# A helical minibinder against a fungal polyketide cyclase/dehydrase

The target is a polyketide cyclase/dehydrase from the Eurotiales, possibly one domain of a larger protein. Its binding site combines strands, hydrophobic loops and a helix bearing basic side chains.

Target sequence: MIEAQIEIAASPSQVREVLLDFSKYPEWHTNFVKLLESEDNTRSLQSLEPGDKIKCDIDGMQFTAEIKENSDSLYQWQGPPVFGLIAGLHSFHMESANNGASTIFKQTEKFTGPISFLMTPTLLGRKMLGQYNQFNRDLKTRVEAMK

Starting minibinder, 68 residues: SLLTDAEILDPNNPADRAMDAEIKKEIQRRLKKMAKTASGKLRRDINAFLDALDREGAPGLERMLPMQ

Structure prediction before any mutation:
């Protein structure tokens, strides 16, 4: 599992609003998340329910994932198998802290499949961990500047 | 952490490219070992992945594995 977290001095709802507005990503995000949209591009990311599909382009890897959770504290999708060998479960956690004034924002990826053992910070997970930490730092900077 | 800052690396940096090449060799070694004891679809899938990995350079490795 790959895991990166940061504390953001804003409420979970403020963090979630920025996280799920992909149209604004070019304003703050270092450009490896290239696309997030509903399957037919007619619905907001905020409105997707468990079982709905999300189209993704992450650093040139294009896939359609299935939404597994969409709550105030968790946005989660299940990626499809790649080569029949590995699939990722991606989670954005927004845990309330300081009586709702802060958020512990955690980005995680859990891998399944016969080659999932390769996705560690010392092997193939090295790049992913760095990208998640950079994403989290940029998100923090953006959200805290809006207060 | 030092891992987060050092590991967000320029993929065109020569030192990072050398590390990715060593990681590719290790991945190939482990998958070839796994394929020797695999059968059926799993063996075919591993061999297809290995064949694709051989065609890609070290920077192409990331296009082969999920960033989901």
């Amino acid at each position: 599992m790959i895991e990166a977290q940061i504390e953001i001095a804003a409420s979970p709802s403020q963090v979630r609003e920025v996280l799920l507005d992909f149209s604004k990503y070019p304003e703050w995000h270092t450009n490896f998340v290239k696309l997030l949209e509903s399957e037919d591009n007619t619905r907001s990311l905020q409105s997707l329910e468990p079982g709905d599909k999300i189209k993704c382009d992450i650093d040139g890897m294009q896939f359609t994932a299935e939404i597994k959770e969409n709550s105030d504290s968790l946005y989660q999708w299940q990626g499809p198998p790649v080569f029949g060998l590995i699939a990722g479960l991606h989670s954005f956690h927004m845990e309330s802290a300081n009586n709702g004034a802060s958020t512990i924002f955690k980005q995680t990826e859990k891998f399944t499949g016969p080659i999932s053992f390769l996705m560690t910070p010392t092997l193939l997970g090295r790049k992913m961990l760095g990208q998640y930490n950079q994403f989290n730092r940029d998100l923090k900077t953006r959200v805290e500047a809006m207060k | 952490s030092l891992l987060t800052d050092a590991e967000i690396l320029d993929p065109n940096n020569p030192a990072d490219r050398a590390m990715d090449a060593e990681i590719k060799k290790e991945i190939q070694r482990r998958l070839k070992k796994m394929a020797k004891t695999a059968s059926g679809k799993l063996r075919r899938d591993i061999n297809a992945f290995l064949d694709a990995l051989d065609r890609e350079g070290a920077p192409g490795l990331e296009r082969m594995l999920p960033m989901q």

All structures and effects on binding described here are computed predictions, not measurements.

Initially, the binder's helix 1 lies against target R126, G130 and R137. Helix 2 covers a hydrophobic patch including F117, L118 and L123, helix 3 rests on the loop carrying F83 and L85, and helix 4 meets L124 and K127. The binder's tail reaches the target's strands. Each design is compared with its parent, the best design so far, and only substitutions that improve on the parent are kept.

## Helices 1 to 3

With F49P, in binder helix 3, computed binding goes down. The phenylalanine rests against target F83 and L85, whereas the proline design cannot be placed reliably on the target. Proline removes the aromatic ring and a backbone hydrogen-bond donor, so both the packing and the helix may suffer.

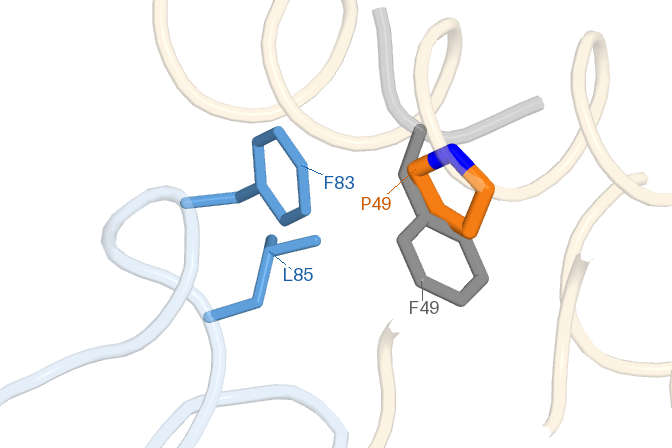
F49P near target F83 and L85, with the old side chain in gray, the new one in orange and target residues in blue. Dashes in these pictures mark polar contacts in a single prediction; only those that persist from model to model count as bonds in the text.

D20Q, in helix 2, leaves predicted binding about the same. Neither side chain holds a steady contact with the target, so the charge seems to matter little in this pose. Elsewhere, binder M34 picks up target F117, while binder M64 leaves target F83.

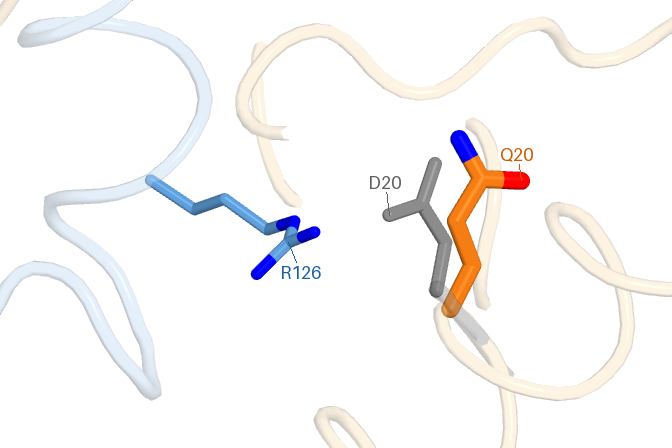
The binder's D20Q substitution, shown with target R126.

I27F, also in helix 2, is expected to have little effect on affinity. The ring lies against target L118 and L124, just as isoleucine does. This patch apparently accepts a larger hydrophobic side chain without rewarding it.

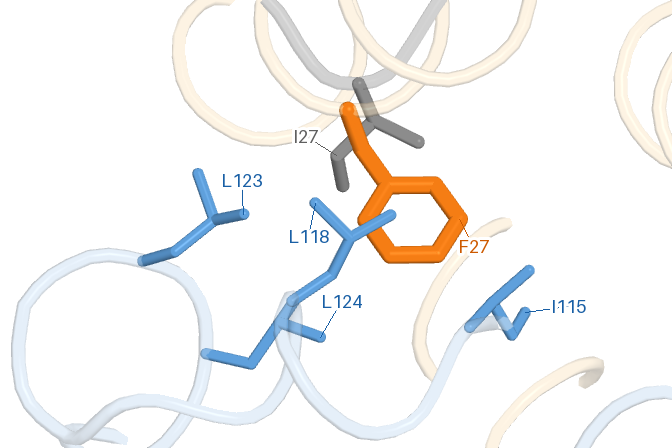
I27F among target I115, L118, L123 and L124.

The L9K design, altered in helix 1, is about as likely to bind as the parent, by the model. Both residues pack against target R126. Lysine's methylene groups can probably stand in for leucine, with its charged tip turned away from the arginine.

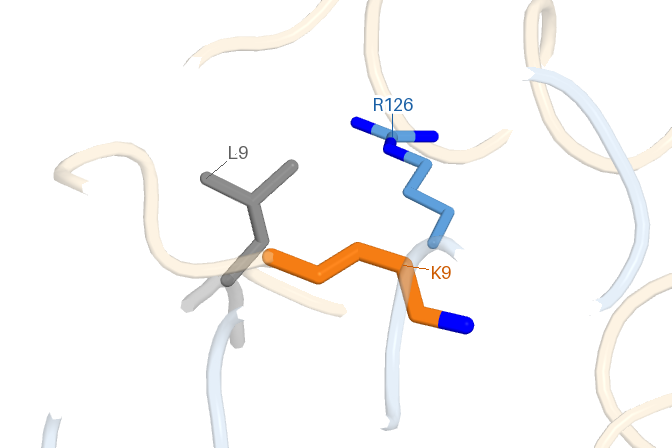
L9K beside target R126.

D45E, in helix 3, is expected to reduce affinity. Aspartate sits against target L85, but with glutamate no dependable arrangement of the complex emerges. Since the charge is conserved, the extra length is the likely difficulty.

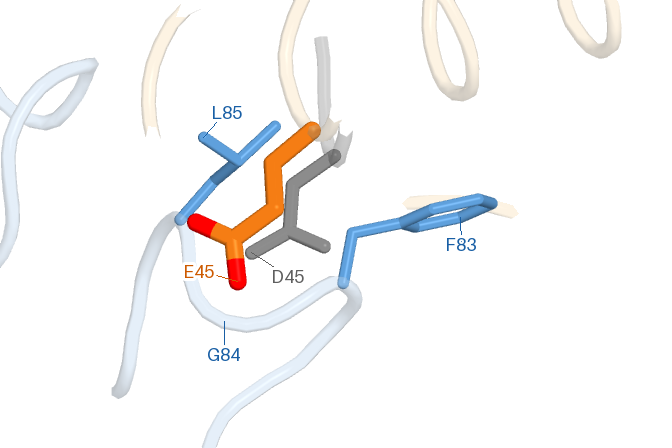
D45E with target F83, G84 and L85.

The F49T design is expected to be a weaker binder. Where the parent sets this helix 3 ring against target F83 and L85, the variant has no well-defined bound position. Threonine is small, polar and poorly suited to helices. Like proline, it takes away a broad hydrophobic surface that this loop seems to need.

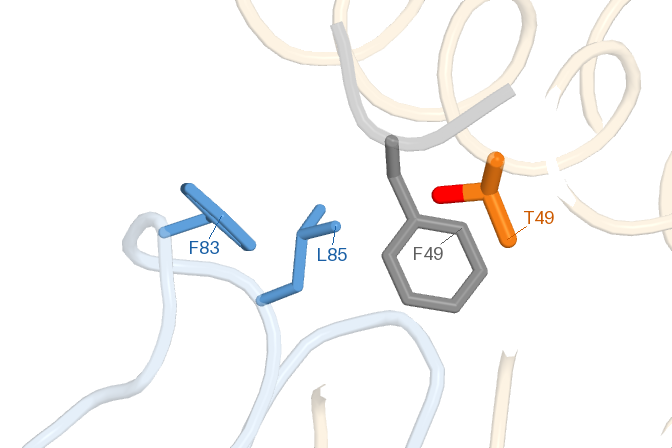
F49T next to target F83 and L85.

## Helices 3 and 4 and the N-terminus

With A58V, in helix 4, computed binding goes up, and this design becomes the parent. Alanine has no consistent target partner, while valine just grazes target L124. The salt bridge from binder E62 to target K127 is lost. A little more hydrophobic surface may help, although so light a contact does not fully explain the gain.

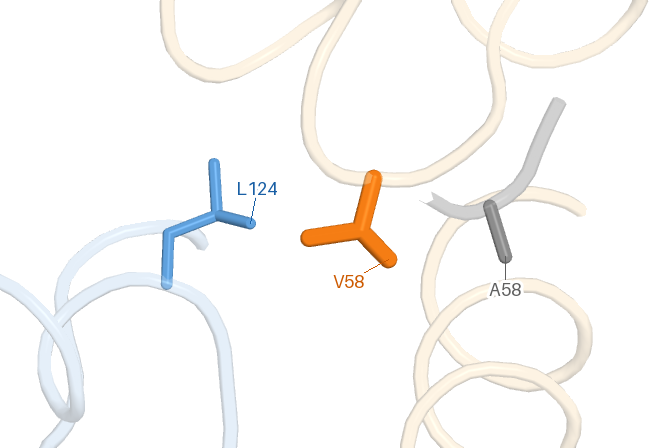
A58V near target L124, with the old binder laid onto the new pose.

K41W, in helix 3, makes the design far less likely to bind, by the model. In the parent, lysine donates a hydrogen bond to the backbone of target F83. With tryptophan, the binder's placement becomes uncertain, perhaps because a rigid indole cannot fit where a slender, flexible chain reaches the loop.

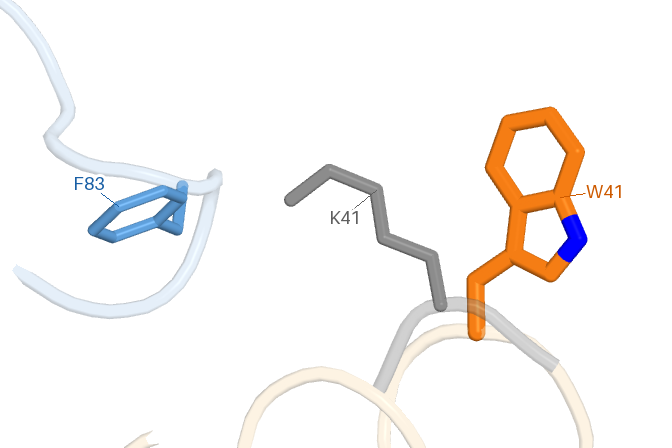
K41W beside target F83.

At the next position, L42V leaves computed binding essentially level. Valine keeps leucine's contact with target L85. Binder K41 loses its hydrogen bond to target F83, while binder M67 gains target F32 and Q131, so these changes may offset one another.

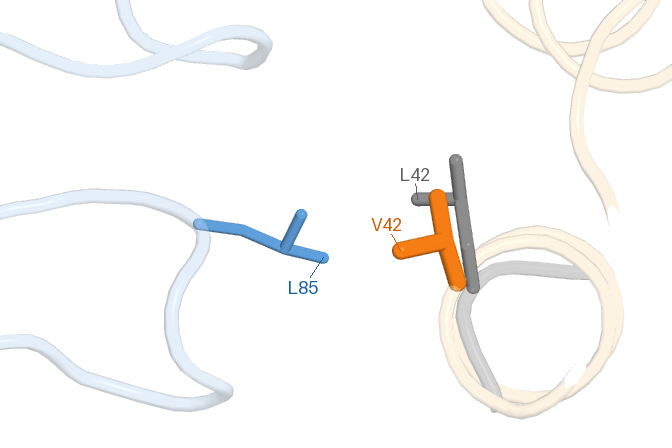
L42V with target L85.

L65V, in helix 4, is expected to reduce affinity sharply. Leucine nestles against target L118 and M119, whereas valine meets I86 and M119. Binder Q68 also loses its backbone hydrogen bond to target H90. A shorter side chain, branched close to the backbone, probably fills this space less well and may unsettle the helix leading into the tail.

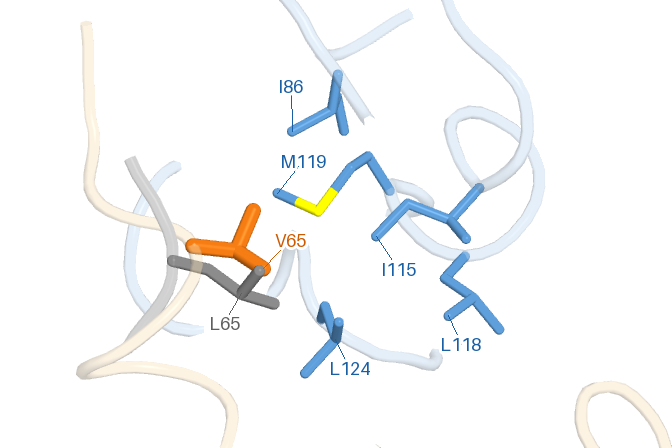
L65V among target I86, I115, L118, M119 and L124.

Predicted affinity hardly moves with L2I, in the binder's N-terminal loop. Leucine only brushes target Q5, and isoleucine has no lasting contact, as befits a peripheral position.

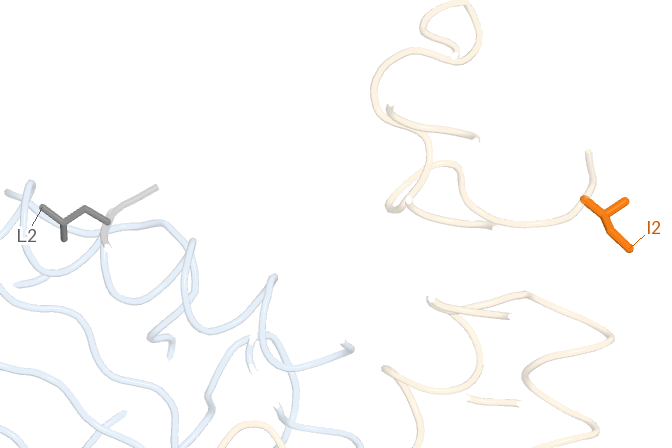
L2I, with the old binder laid onto the new pose and no target residue close enough to draw.

When D45E is made in the parent carrying V58, computed binding goes down steeply. Glutamate retains target L85 and adds G84, but its helix 3 neighbours lose their hold: binder K41 no longer bonds to target F83, and binder L42 leaves target L85. The longer side chain may push the helix off the loop, which would fit its result in both parents.

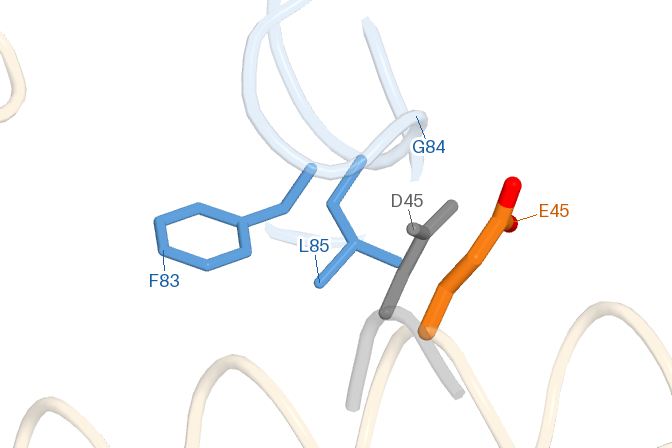
D45E near target F83, G84 and L85, with the old binder superposed on the new pose.

E62D, in helix 4, is expected to give a weaker binder. Both acids lie against target K127. Farther away, binder D20 gains a salt bridge to target R126, while binder I27, M34 and K41 lose contacts with target L123, I115 and F83, respectively. That redistribution may be the cost, since the local contact offers no clear explanation.

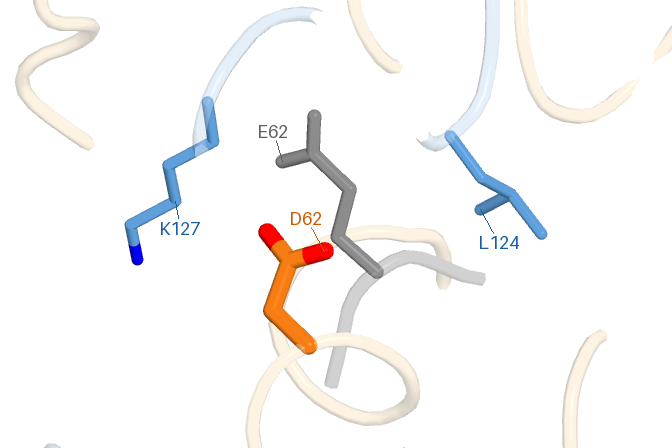
E62D with target L124 and K127.

## The tail and the target's basic helix

P66A, in the binder's tail, is expected to enhance affinity and is carried forward. Proline packs against target V82 and I86. With alanine the pose shifts, and the residue lightly touches target I58, F63, E109, M128, Q131 and Y132. Binder D5 and L9 gain target G130 and Q131, respectively, and binder D16 forms a salt bridge with target R126. Releasing proline's backbone constraint plausibly lets the whole binder settle better.

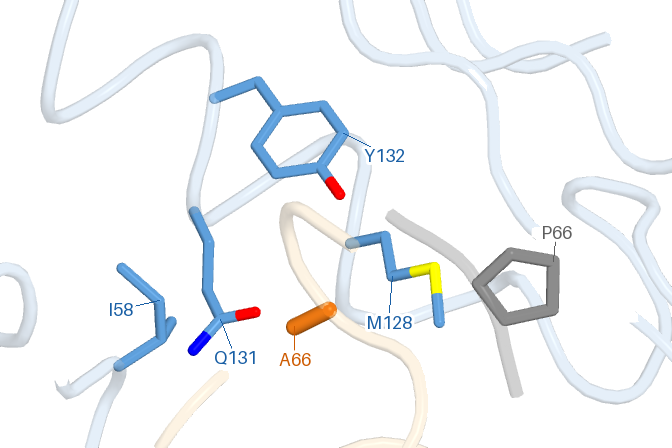
P66A among target I58, M128, Q131 and Y132, with the old binder laid onto the new pose.

D16S, in helix 2, makes the design more likely to bind, by the model, and joins the parent. Aspartate forms salt bridges with target R126 and K127. Serine hydrogen-bonds to both, and there is also a backbone hydrogen bond with R126. Binder I8 gains a backbone hydrogen bond to target K127, and binder E62 and L65 reach target M128. The smaller polar side chain may allow a closer approach that outweighs the lost charge pairing.

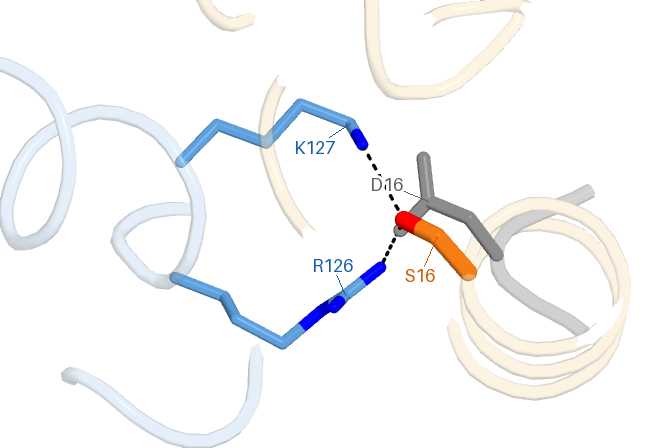
D16S beside target R126 and K127.

## The hydrophobic loops and their charged border

L61I, in helix 4, brings no appreciable change in computed binding. Leucine contacts target F83, and isoleucine contacts L124 instead. Trading one hydrophobic partner for another appears tolerable, even though binder R30 and M34 slip from target F117 and I115.

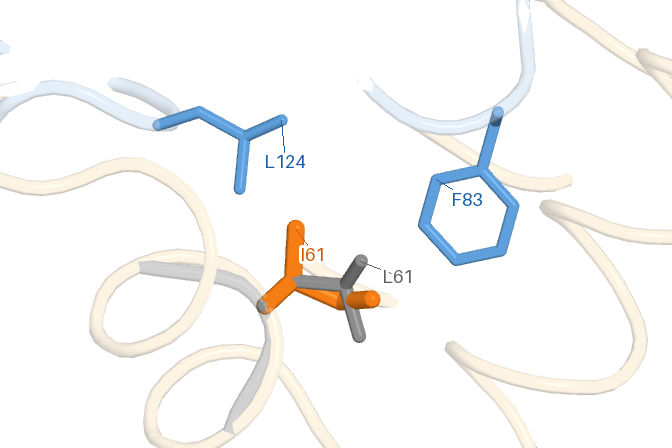
L61I with target F83 and L124.

The E62S design is expected to bind about as well as the parent. Here glutamate lies along target L124, G125, K127 and M128 and hydrogen-bonds to the backbone of R126, K127 and M128. Serine keeps only the packing against K127, so the contacts do not explain the tolerance. Nor is shortening alone a convincing reason for the E62D result, although that design has a different parent.

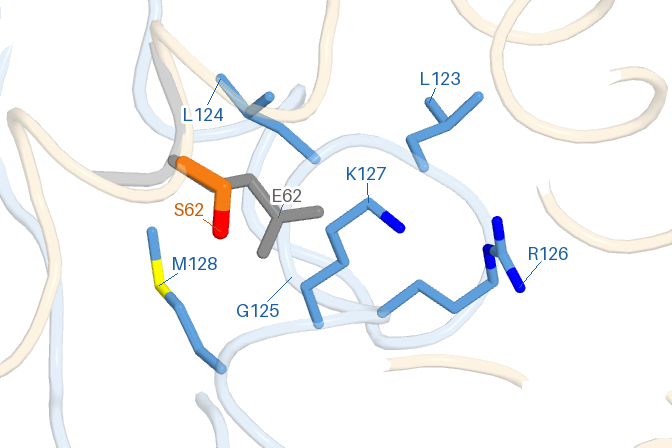
E62S alongside target L123, L124, G125, R126, K127 and M128.

D20Q, now made in the parent carrying S16, V58 and A66, is expected to reduce affinity. In this pose the helix 2 aspartate forms salt bridges with target R126 and K127, whereas neutral glutamine scarcely reaches R126. Hydrogen bonds from binder I8 and S16 to this basic pair are also lost. The same substitution is harmless in the starting design, presumably because D20 has no steady partner there.

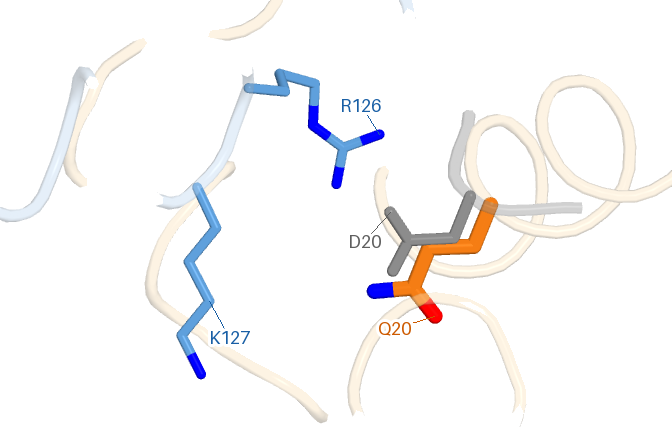
D20Q near target R126 and K127.

With F49W, in helix 3, computed binding goes down a long way. Phenylalanine sits against target F83, L85 and I115, and tryptophan keeps these while adding V82 and I86. Lost contacts therefore cannot account for the drop, and the larger ring may instead strain the fit. Together with proline and threonine, it suggests a site closely matched to phenylalanine.

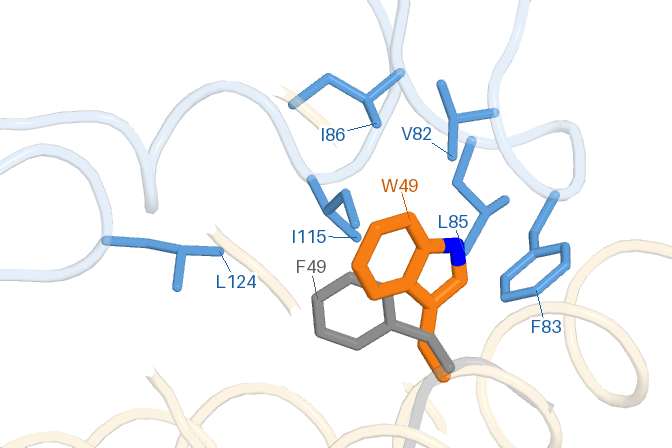
F49W among target V82, F83, L85, I86, I115 and L124.

## The whole interface

The best design combines D16S, A58V and P66A. It has a confidently predicted interface and is expected to be a far stronger binder than the starting design.

Final sequence: SLLTDAEILDPNNPASRAMDAEIKKEIQRRLKKMAKTASGKLRRDINAFLDALDREGVPGLERMLAMQ

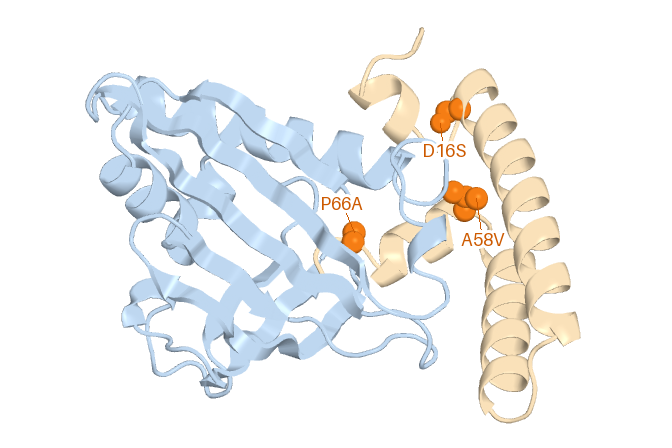
The final complex, with the target in pale blue, the binder in pale orange and the side chains that differ from the start as orange spheres.

The predictions favor closely fitted hydrophobic residues at the centre of the interface: phenylalanine at binder position 49, against target F83, L85 and I115, and leucine at 65, against target V82, M119 and M128. Binder I23, I27, L31 and M34 extend this surface along helix 2. Valine is preferred to alanine at 58, and alanine to proline at 66, probably for indirect reasons. In the resulting pose, binder M67 lies among target F32, W77, F92 and Y132, while Q68 makes backbone hydrogen bonds with the strands, although neither position is tested by substitution.

Opposite target R126 and K127, the predictions favor a small hydrogen-bonding serine at binder position 16 and a charged aspartate at 20. Binder positions 2, 9, 27, 42 and 61 tolerate the substitutions tried, and 62 accepts serine in one parent but fares worse with aspartate in another. The changes to avoid, by the model, are proline, threonine or tryptophan at 49, valine at 65, and added bulk at 41 or 45 beside the target's F83 loop, where even aspartate to glutamate is costly.